The target was an archaeal transcriptional regulator of the LysR family, or possibly one domain of it. Its site was a helical surface on which a few hydrophobic side chains lay among many acidic residues and several basic ones. The binder was a nanobody (VHH) of 121 residues. All structures and outcomes described here were predicted by computation, and none was measured.

Target sequence: MKLKPKFKLWLEMDGKPIIGEGKADLLMEIYETGSLSAAARNLNISYRHAHEMVSELNERCGMEIIATEVGGASGGGTRLTKKGRKLVESYLAMKDGLENWLESQTI

Starting nanobody: QVQLVETGGGLVQPGGSLRLSCAASGFTFIPLAMGWARQVPGKGLEWVSYIYLEGTIYYQDSVKGRFTISRDNAKSTVYLQMNSLKPEDTAVYYCATLEYDVRTREKKISWGQGTQVTVSS

The two are predicted to dock like this:
């Protein structure tokens, strides 16, 4: 019998959860699609649920992680802010570090 | 197919410096992370350092303070400045890129051909 360890990762600030796997997936979909509705559809969640996740992120971080643009030269859309891109990047970087360490381990 | 072109390896005395560079092309998405792993003689492949698109950095403990990674996103190029080199830094250094597909949650790693770094008196 060969067991491989797994983990669940989330990041907290002031004792409150900020970002785990679900929110990281949402932020990456927004990054790739530029659309909250497309991101929600791709993740098979409701737009309302995706919007709640974004609102919670912005509130708990005390800043805009996601910004919405209403019509302009390039049209409207949803984008990660620089802080939002850094947040998801930090999560993915930590996850990668832990995965790399775990891959060198065998139980 | 991602193509990686590495330069900057060579022979140097202990305490010396080298600068590695690696240019990436042929990727489907801009690489989320770029960096370096090394094959130390008699040991397996180990990560040395990598840098993400927005500047998040990992360093292996043994190189912290001596090595500095940077990337030029416009050129899809990553650099590793190696200072205060020690004989135990002797290895083949491989450039690597990481693409992350959010839909499959798969990491795709592409590797360069490697460049020899030898630190010897």
């Amino acid at each position: 019998m060969k067991l491989k360890p797994k983990f669940k990762l989330w990041l907290e600030m002031d004792g409150k959860p900020i970002i785990g796997e679900g929110k990281a997936d949402l932020l990456m979909e927004i990054y790739e699609t530029g659309s909250l509705s497309a991101a929600a559809r791709n993740l098979n969640i409701s737009y309302r649920h995706a919007h709640e996740m974004v609102s919670e992120l912005n509130e708990r971080c005390g800043m805009e992680i996601i910004a919405t643009e209403v019509g302009g030269a390039s049209g409207g859309g949803t984008r990660l802010t620089k802080k939002g891109r850094k947040l998801v990047e930090s999560y993915l970087a930590m996850k990668d570090g832990l995965e790399n360490w775990l891959e060198s381990q065998t139980i | 197919q991602v193509q990686l072109v590495e330069t900057g390896g060579g022979l140097v005395q202990p305490g010396g410096s080298l600068r590695l560079s690696c240019a990436a092309s042929g990727f489907t998405f801009i690489p989320l992370a770029m960096g370096w792993a090394r094959q130390v003689p008699g040991k397996g492949l180990e990560w040395v350092s990598y840098i993400y698109l927005e500047g998040t950095i990992y360093y292996q403990d043994s190189v912290k303070g001596r090595f500095t990674i940077s990337r030029d996103n416009a050129k899809s190029t990553v650099y590793l400045q190696m200072n205060s080199l020690k004989p135990e830094d002797t290895a083949v250094y491989y450039c690597a890129t990481l693409e992350y597909d959010v839909r499959t949650r798969e990491k795709k790693i592409s590797w360069g051909q490697g460049t020899q770094v030898t630190v010897s008196s």

Residues were numbered sequentially along each chain, without an antibody numbering scheme. In the starting model, CDR1 touched target Leu92, CDR2 gathered around target Glu89, and CDR3 reached target Met28 and the acidic residues Glu21, Asp25, Glu29, Asp96 and Glu99. Each mutant was made from, and compared with, the best design so far, termed the reference. All substitutions were in the nanobody.

The first mutant changed proline 31 to valine, at a CDR1 position with no steady target contact. It came out behind in the prediction and could not be placed confidently on the target. Contacts did not explain this, although proline's restricted backbone may have helped to shape the loop.

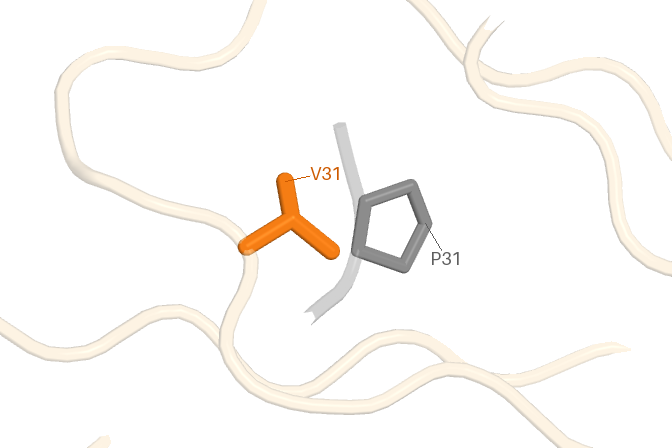
Proline 31 to valine, with the old side chain in gray and the new in orange; target residues, blue in the close-ups, were too distant to be drawn here. Only one of the repeated predictions is pictured each time, with dashes for its possible hydrogen bonds; the text follows the consensus of the predictions, so the two can differ.

Leucine 32 to proline in CDR1 was combined with tyrosine 52 to histidine in CDR2. Leu32 had rested against target Leu92, while Tyr52 had covered target Glu89 and Ala93 and hydrogen-bonded to Asp96. The pair was computed to be unfavorable. No reliable pose emerged, perhaps because hydrophobic contact was lost or proline distorted CDR1, but the substitutions could not be judged separately.

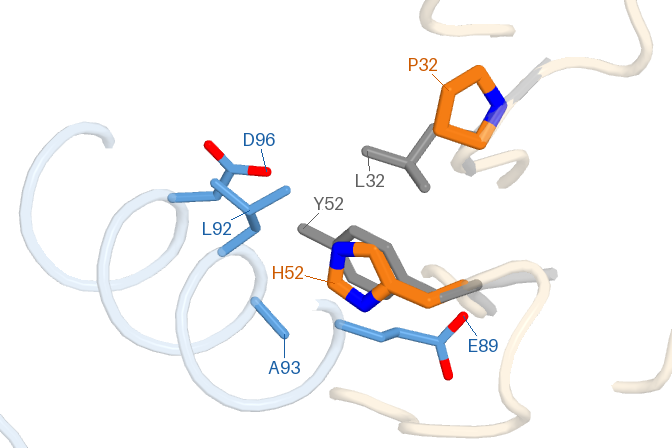
Leucine 32 to proline and tyrosine 52 to histidine, overlaid on the reference pose beside target Glu89, Leu92, Ala93 and Asp96.

Tyrosine 52 to isoleucine was next paired with threonine 56 to lysine. Both original residues had touched target Glu89, and Thr56, also in CDR2, had hydrogen-bonded to it and to target Lys86. This mutant was expected to reduce affinity, and its placement was uncertain. Isoleucine could not supply tyrosine's hydrogen bond, and the new lysine might have been repelled by target Lys86; either could have contributed.

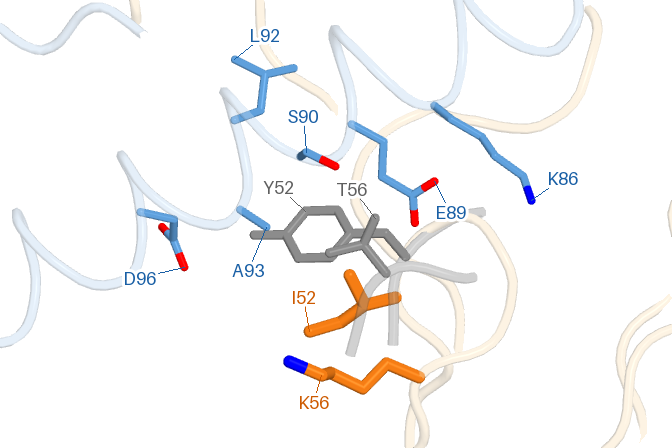
Tyrosine 52 to isoleucine and threonine 56 to lysine, with target Lys86, Glu89, Ala93 and Asp96.

Tyrosine 52 to aspartate, made alone, replaced the ring that lay over target Glu89 and Ala93. The mutant came out far behind in the prediction, with no dependable binding geometry. A short carboxylate probably both gave up the ring's packing and met repulsion from target Glu89 and Asp96.

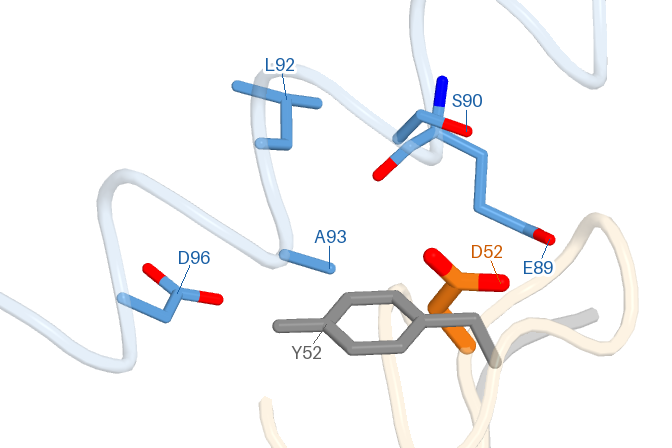
Tyrosine 52 to aspartate, overlaid on the reference pose near target Glu89, Ala93 and Asp96.

Another mutant carried tyrosine 52 to leucine and arginine 105 to tyrosine. Tyr52 had spanned target Glu89 to Asp96, and Arg105 in CDR3 had formed salt bridges with target Glu21 and Asp25. Reduced affinity was expected, and the model did not settle on a pose. Both substitutions removed polar partners of target carboxylates, but their individual costs were unknown.

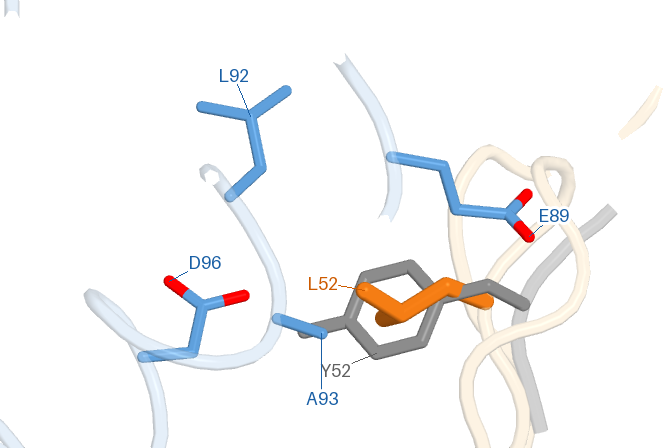
Tyrosine 52 to leucine, superimposed on the reference pose with target Glu89, Leu92, Ala93 and Asp96.

Phenylalanine 29 to serine accompanied tyrosine 52 to proline. Phe29 in CDR1 had made no consistent contact, whereas Tyr52 had lain against the target helix bearing Ala93. The combination was computed to be strongly unfavorable and yielded no convincing complex. Proline may have bent CDR2 as well as removing the aromatic ring, and losing Phe29 may have loosened CDR1.

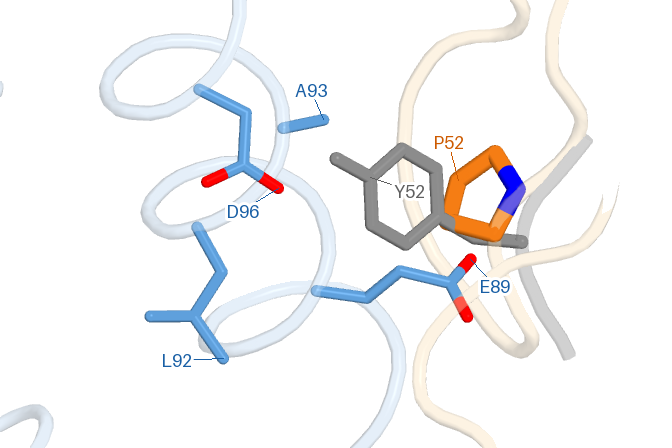
Tyrosine 52 to proline, overlaid on the reference pose with target Glu89, Leu92, Ala93 and Asp96.

Threonine 56 to glycine removed a side chain that had hydrogen-bonded to target Lys86 and Glu89. The prediction put this mutant behind the reference and left its orientation unresolved. Loss of the hydroxyl, together with a more flexible backbone, plausibly weakened the hold of CDR2 on target Glu89.

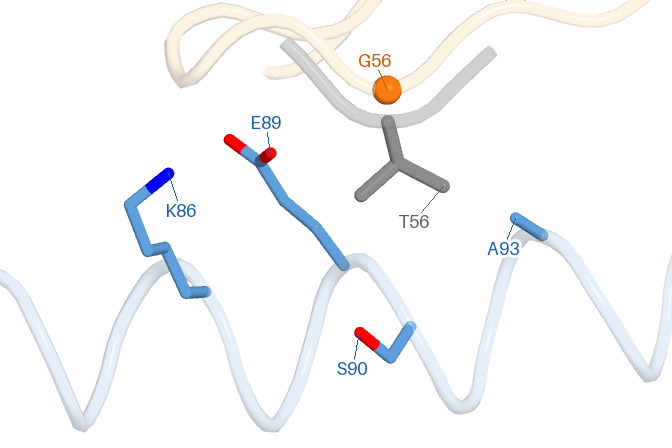
Threonine 56 to glycine, with target Lys86, Glu89, Ser90 and Ala93.

Valine 102 to threonine altered a CDR3 residue that had packed against target Met28 and Glu29. It was expected to enhance affinity, and the mutant became the reference. Thr102 lay against target Asp25 and Glu29 and hydrogen-bonded to the latter. Binder Tyr100 gained a hydrogen bond to target Asp25, while binder Phe29 and Leu32 reached target Glu32 and Met28, respectively. Threonine probably suited this acidic edge because it kept valine's branched shape while adding a hydrogen-bond donor.

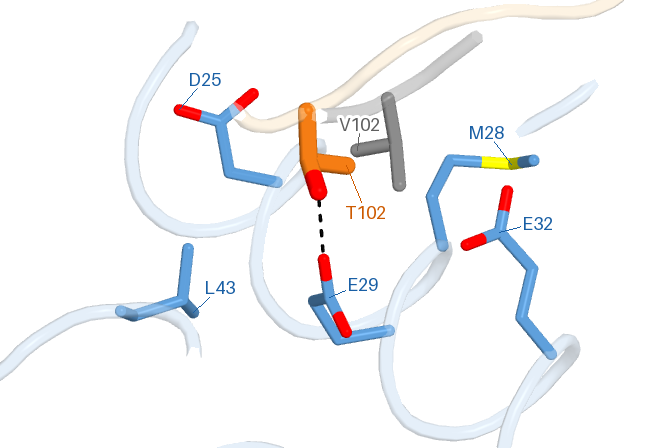
Valine 102 to threonine, with target Asp25, Met28, Glu29 and Glu32.

Leucine 53 to glutamine was then made in CDR2, where Leu53 had touched target Tyr31 and made a backbone hydrogen bond to target Glu89. Predicted affinity was essentially unchanged, and the reference was kept. The pose shifted, with Gln53 against target Glu89. Binder Ile30 gained contact with target Met28 as binder Leu32 lost it, among other exchanges that apparently balanced out.

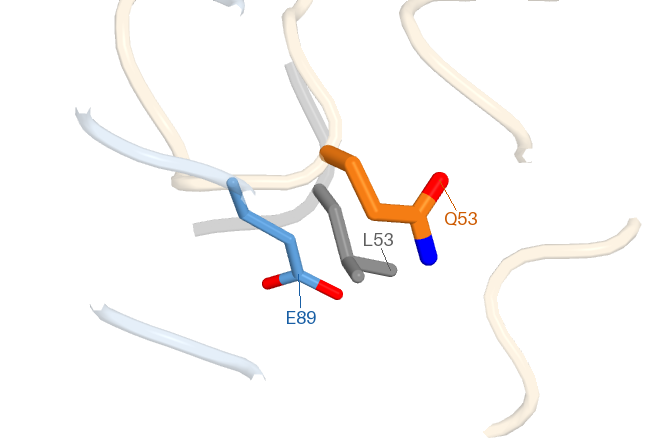
Leucine 53 to glutamine beside target Glu89, with the earlier binder laid onto the new pose.

Tyrosine 52 to arginine exchanged the ring on target Glu89 and Ala93, and its hydrogen bond to Asp96, for a long cationic side chain. The substitution was computed to be about neutral and was not retained. In a different pose, Arg52 formed a salt bridge with target Asp96 and a hydrogen bond with target Asn100. These interactions may have compensated for the lost ring.

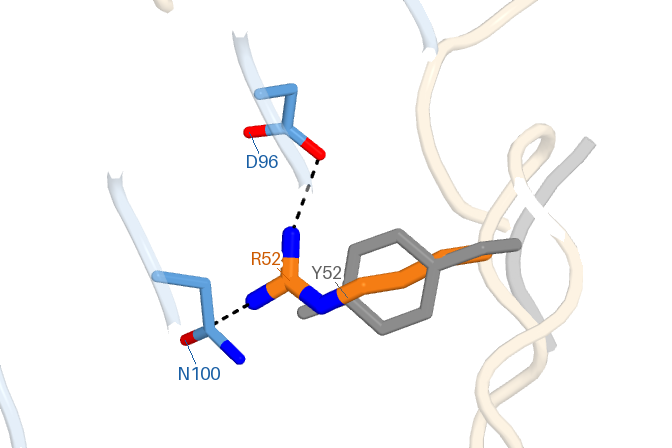
Tyrosine 52 to arginine near target Asp96 and Asn100, with the earlier binder laid onto the new pose.

Tyrosine 52 to asparagine put a small amide in place of the same ring and its bond to target Asp96. A large loss of affinity was expected, and no trustworthy pose was found. Polarity alone thus seemed insufficient here; asparagine probably lacked the reach and surface of tyrosine or arginine.

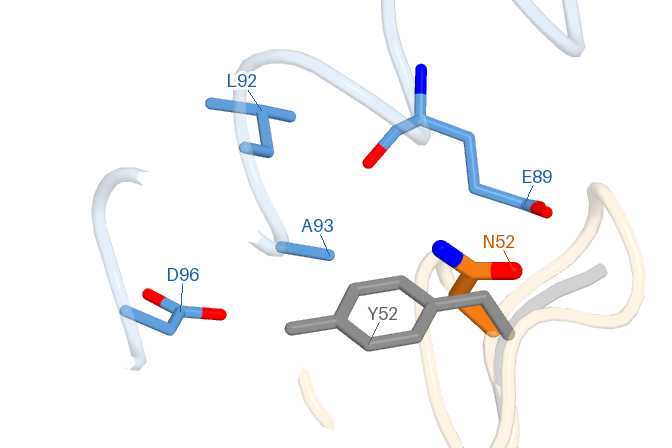
Tyrosine 52 to asparagine, superimposed on the reference pose with target Glu89, Leu92, Ala93 and Asp96.

Lysine 107 to serine shortened a CDR3 residue that had formed salt bridges with target Asp96 and Glu99 at the start, but only leaned on Asp96 in the current reference. The mutant came out ahead in the prediction and was carried forward. Ser107 merely grazed target Asp96, while binder Tyr52 gained packing with target Leu92, and binder Arg105 with target Asp25. The smaller side chain may have let other residues settle closer.

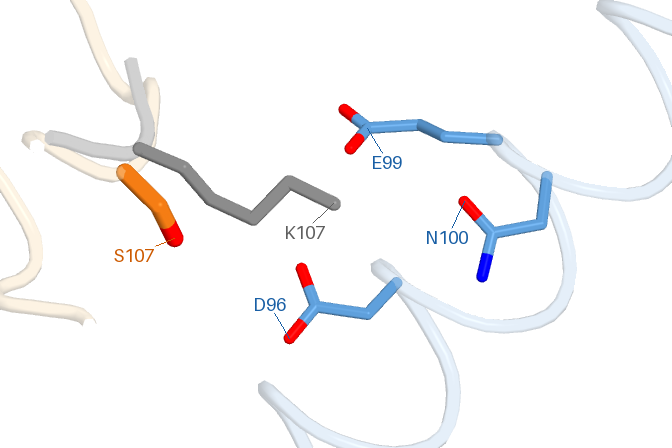
Lysine 107 to serine, with target Asp96, Glu99 and Asn100.

Glycine 55 to aspartate added a side chain where CDR2 had made only a backbone hydrogen bond to target Glu89. It was computed to be unfavorable. Asp55 kept that bond and formed a salt bridge with target Lys86, but brought its negative charge near Glu89. Binder Ile30 rearranged against target Tyr31 and Glu32, and binder Leu32 and Tyr52 lost their respective contacts with target Met28 and Leu92. In this background, repulsion and lost packing may have outweighed the salt bridge.

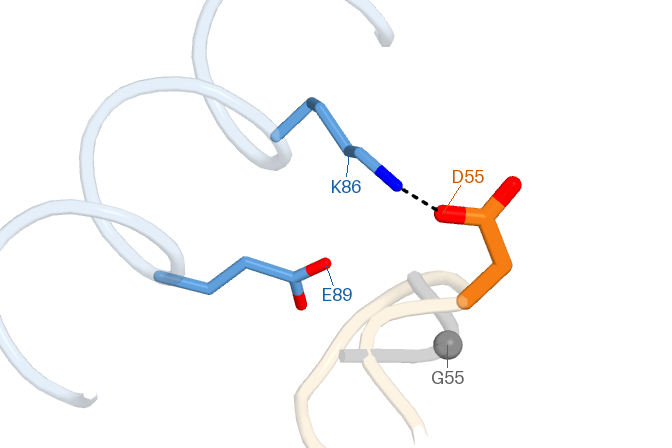
Glycine 55 to aspartate, with target Lys86 and Glu89.

Threonine 102 to valine restored the original residue, removing the hydroxyl bonded to target Glu29. This mutant fell far behind in the prediction and had no well-defined pose. Because the two side chains are nearly the same size, the result supported a role for the hydroxyl itself.

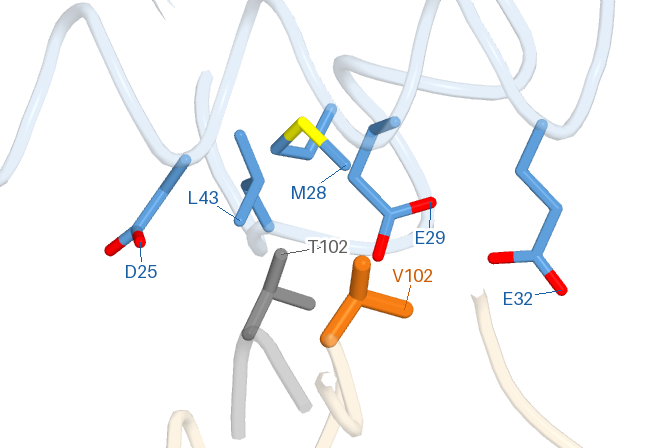
Threonine 102 to valine, with target Asp25, Met28, Glu29 and Glu32.

Glycine 55 to aspartate was also combined with arginine 105 to serine. Gly55 had made its backbone bond to target Glu89, and Arg105 had formed salt bridges with target Glu21 and Asp25 and a backbone hydrogen bond to Lys95. Together the substitutions were computed to be favorable, and both entered the reference. Asp55 again paired with target Lys86 while lying near Glu89. Ser105 touched target Glu21, hydrogen-bonded to Asp25 and kept the bond to Lys95. Binder Ile30 gained packing against target Met28, Glu29 and Tyr31, although binder Phe29 left target Glu32. Since Asp55 alone had been unfavorable, Ser105 made the difference in its presence, perhaps by allowing the loops to seat differently. Ser105 was not tested alone.

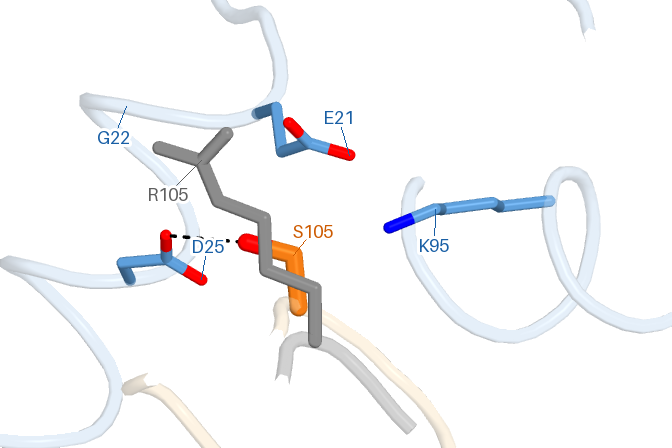
Arginine 105 to serine, with target Glu21, Gly22, Asp25 and Lys95.

Serine 107 to glutamate changed a residue in only marginal contact with target Asp96. It was expected to reduce affinity sharply, and the complex could not be modelled with confidence. The likely cause was a longer, negatively charged side chain facing target Asp96 and Glu99.

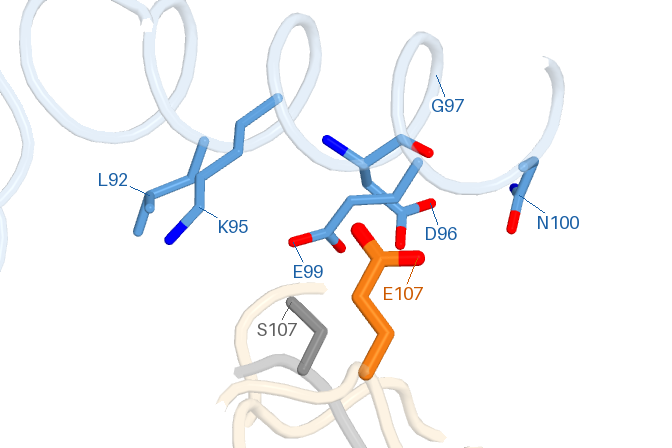
Serine 107 to glutamate, overlaid on the reference pose near target Lys95, Asp96, Glu99 and Asn100.

Threonine 56 to aspartate replaced the hydrogen-bonding partner of target Lys86 and Glu89. The mutant came out behind in the prediction. Asp56 made none of those bonds and sat close to the like charge of Glu89, and binder Leu53 lost its backbone bond to that residue. As with glycine, the result suggested that this position benefited from a neutral hydroxyl.

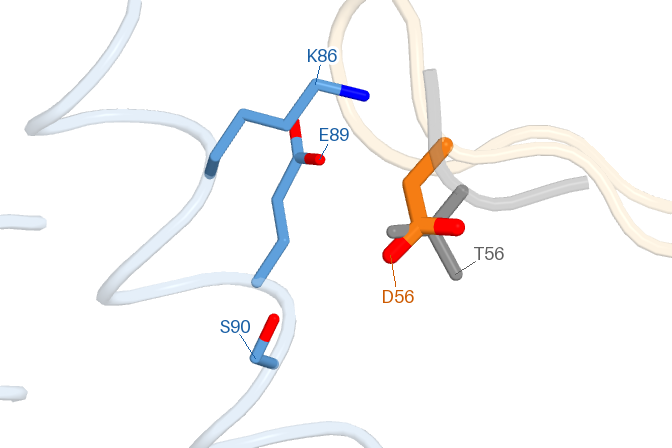
Threonine 56 to aspartate, with target Lys86, Glu89 and Ser90.

Phenylalanine 29 to asparagine in CDR1 was paired with leucine 98 to lysine in CDR3; neither original residue had a persistent target contact in the reference. The pair was computed to be unfavorable. Lys98 formed a salt bridge with target Asp96 and Asn29 made no steady contact, while binder Ile30, Leu53 and Glu54 lost interactions with target Tyr31, Glu89 and Lys82, respectively. Either hydrophobic residue may have supported the loops from within.

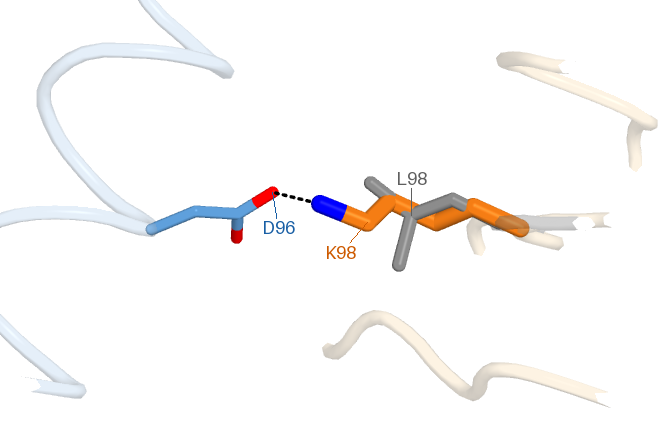
Leucine 98 to lysine, with target Asp96.

The best design overall carried glycine 55 to aspartate, valine 102 to threonine, arginine 105 to serine and lysine 107 to serine. It came out far ahead of the starting nanobody in the prediction, with a confidently modelled interface.

Final nanobody: QVQLVETGGGLVQPGGSLRLSCAASGFTFIPLAMGWARQVPGKGLEWVSYIYLEDTIYYQDSVKGRFTISRDNAKSTVYLQMNSLKPEDTAVYYCATLEYDTRTSESKISWGQGTQVTVSS

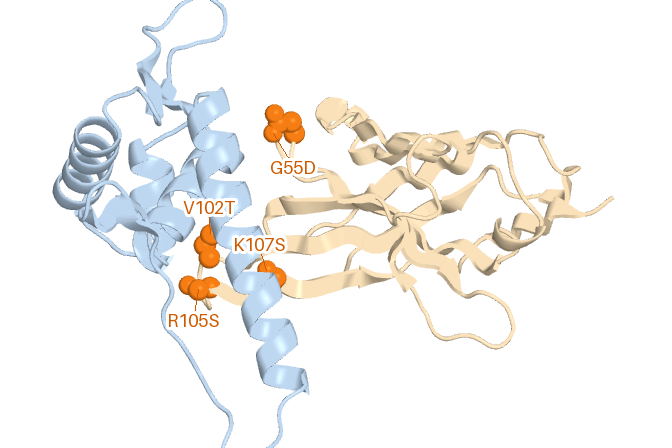
The whole final complex, with the target in pale blue, the binder in pale orange and the side chains that differ from the start as orange spheres.

Taken together, the predictions favored a hydrophobic center bordered by short hydrogen-bonding side chains. Binder Ile30, Leu32, Leu53 and Tyr100 covered the patch formed by target Met28, Tyr31 and Leu92. Binder Tyr52 lay over target Glu89 and Ala93, and of its replacements only arginine kept pace, in a different pose. The backbone of binder residues 53 to 56 and the Thr56 hydroxyl held target Glu89. Binder Glu54 and Asp55 paired with target Arg85 and Lys86, although Asp55 was favored only alongside Ser105.

In CDR3, the predictions favored threonine at 102 and serine at 105, offering hydroxyls to target Glu29 and Asp25, and a small neutral residue at 107. They disfavored acidic side chains at binder positions 52, 56 and 107, smaller replacements for Tyr52, and the mutants that removed Pro31 or Phe29 and Leu98, residues that may have shaped the loops. Despite the acidity of the site, salt bridges from long basic side chains were no reliable route to better predicted binding.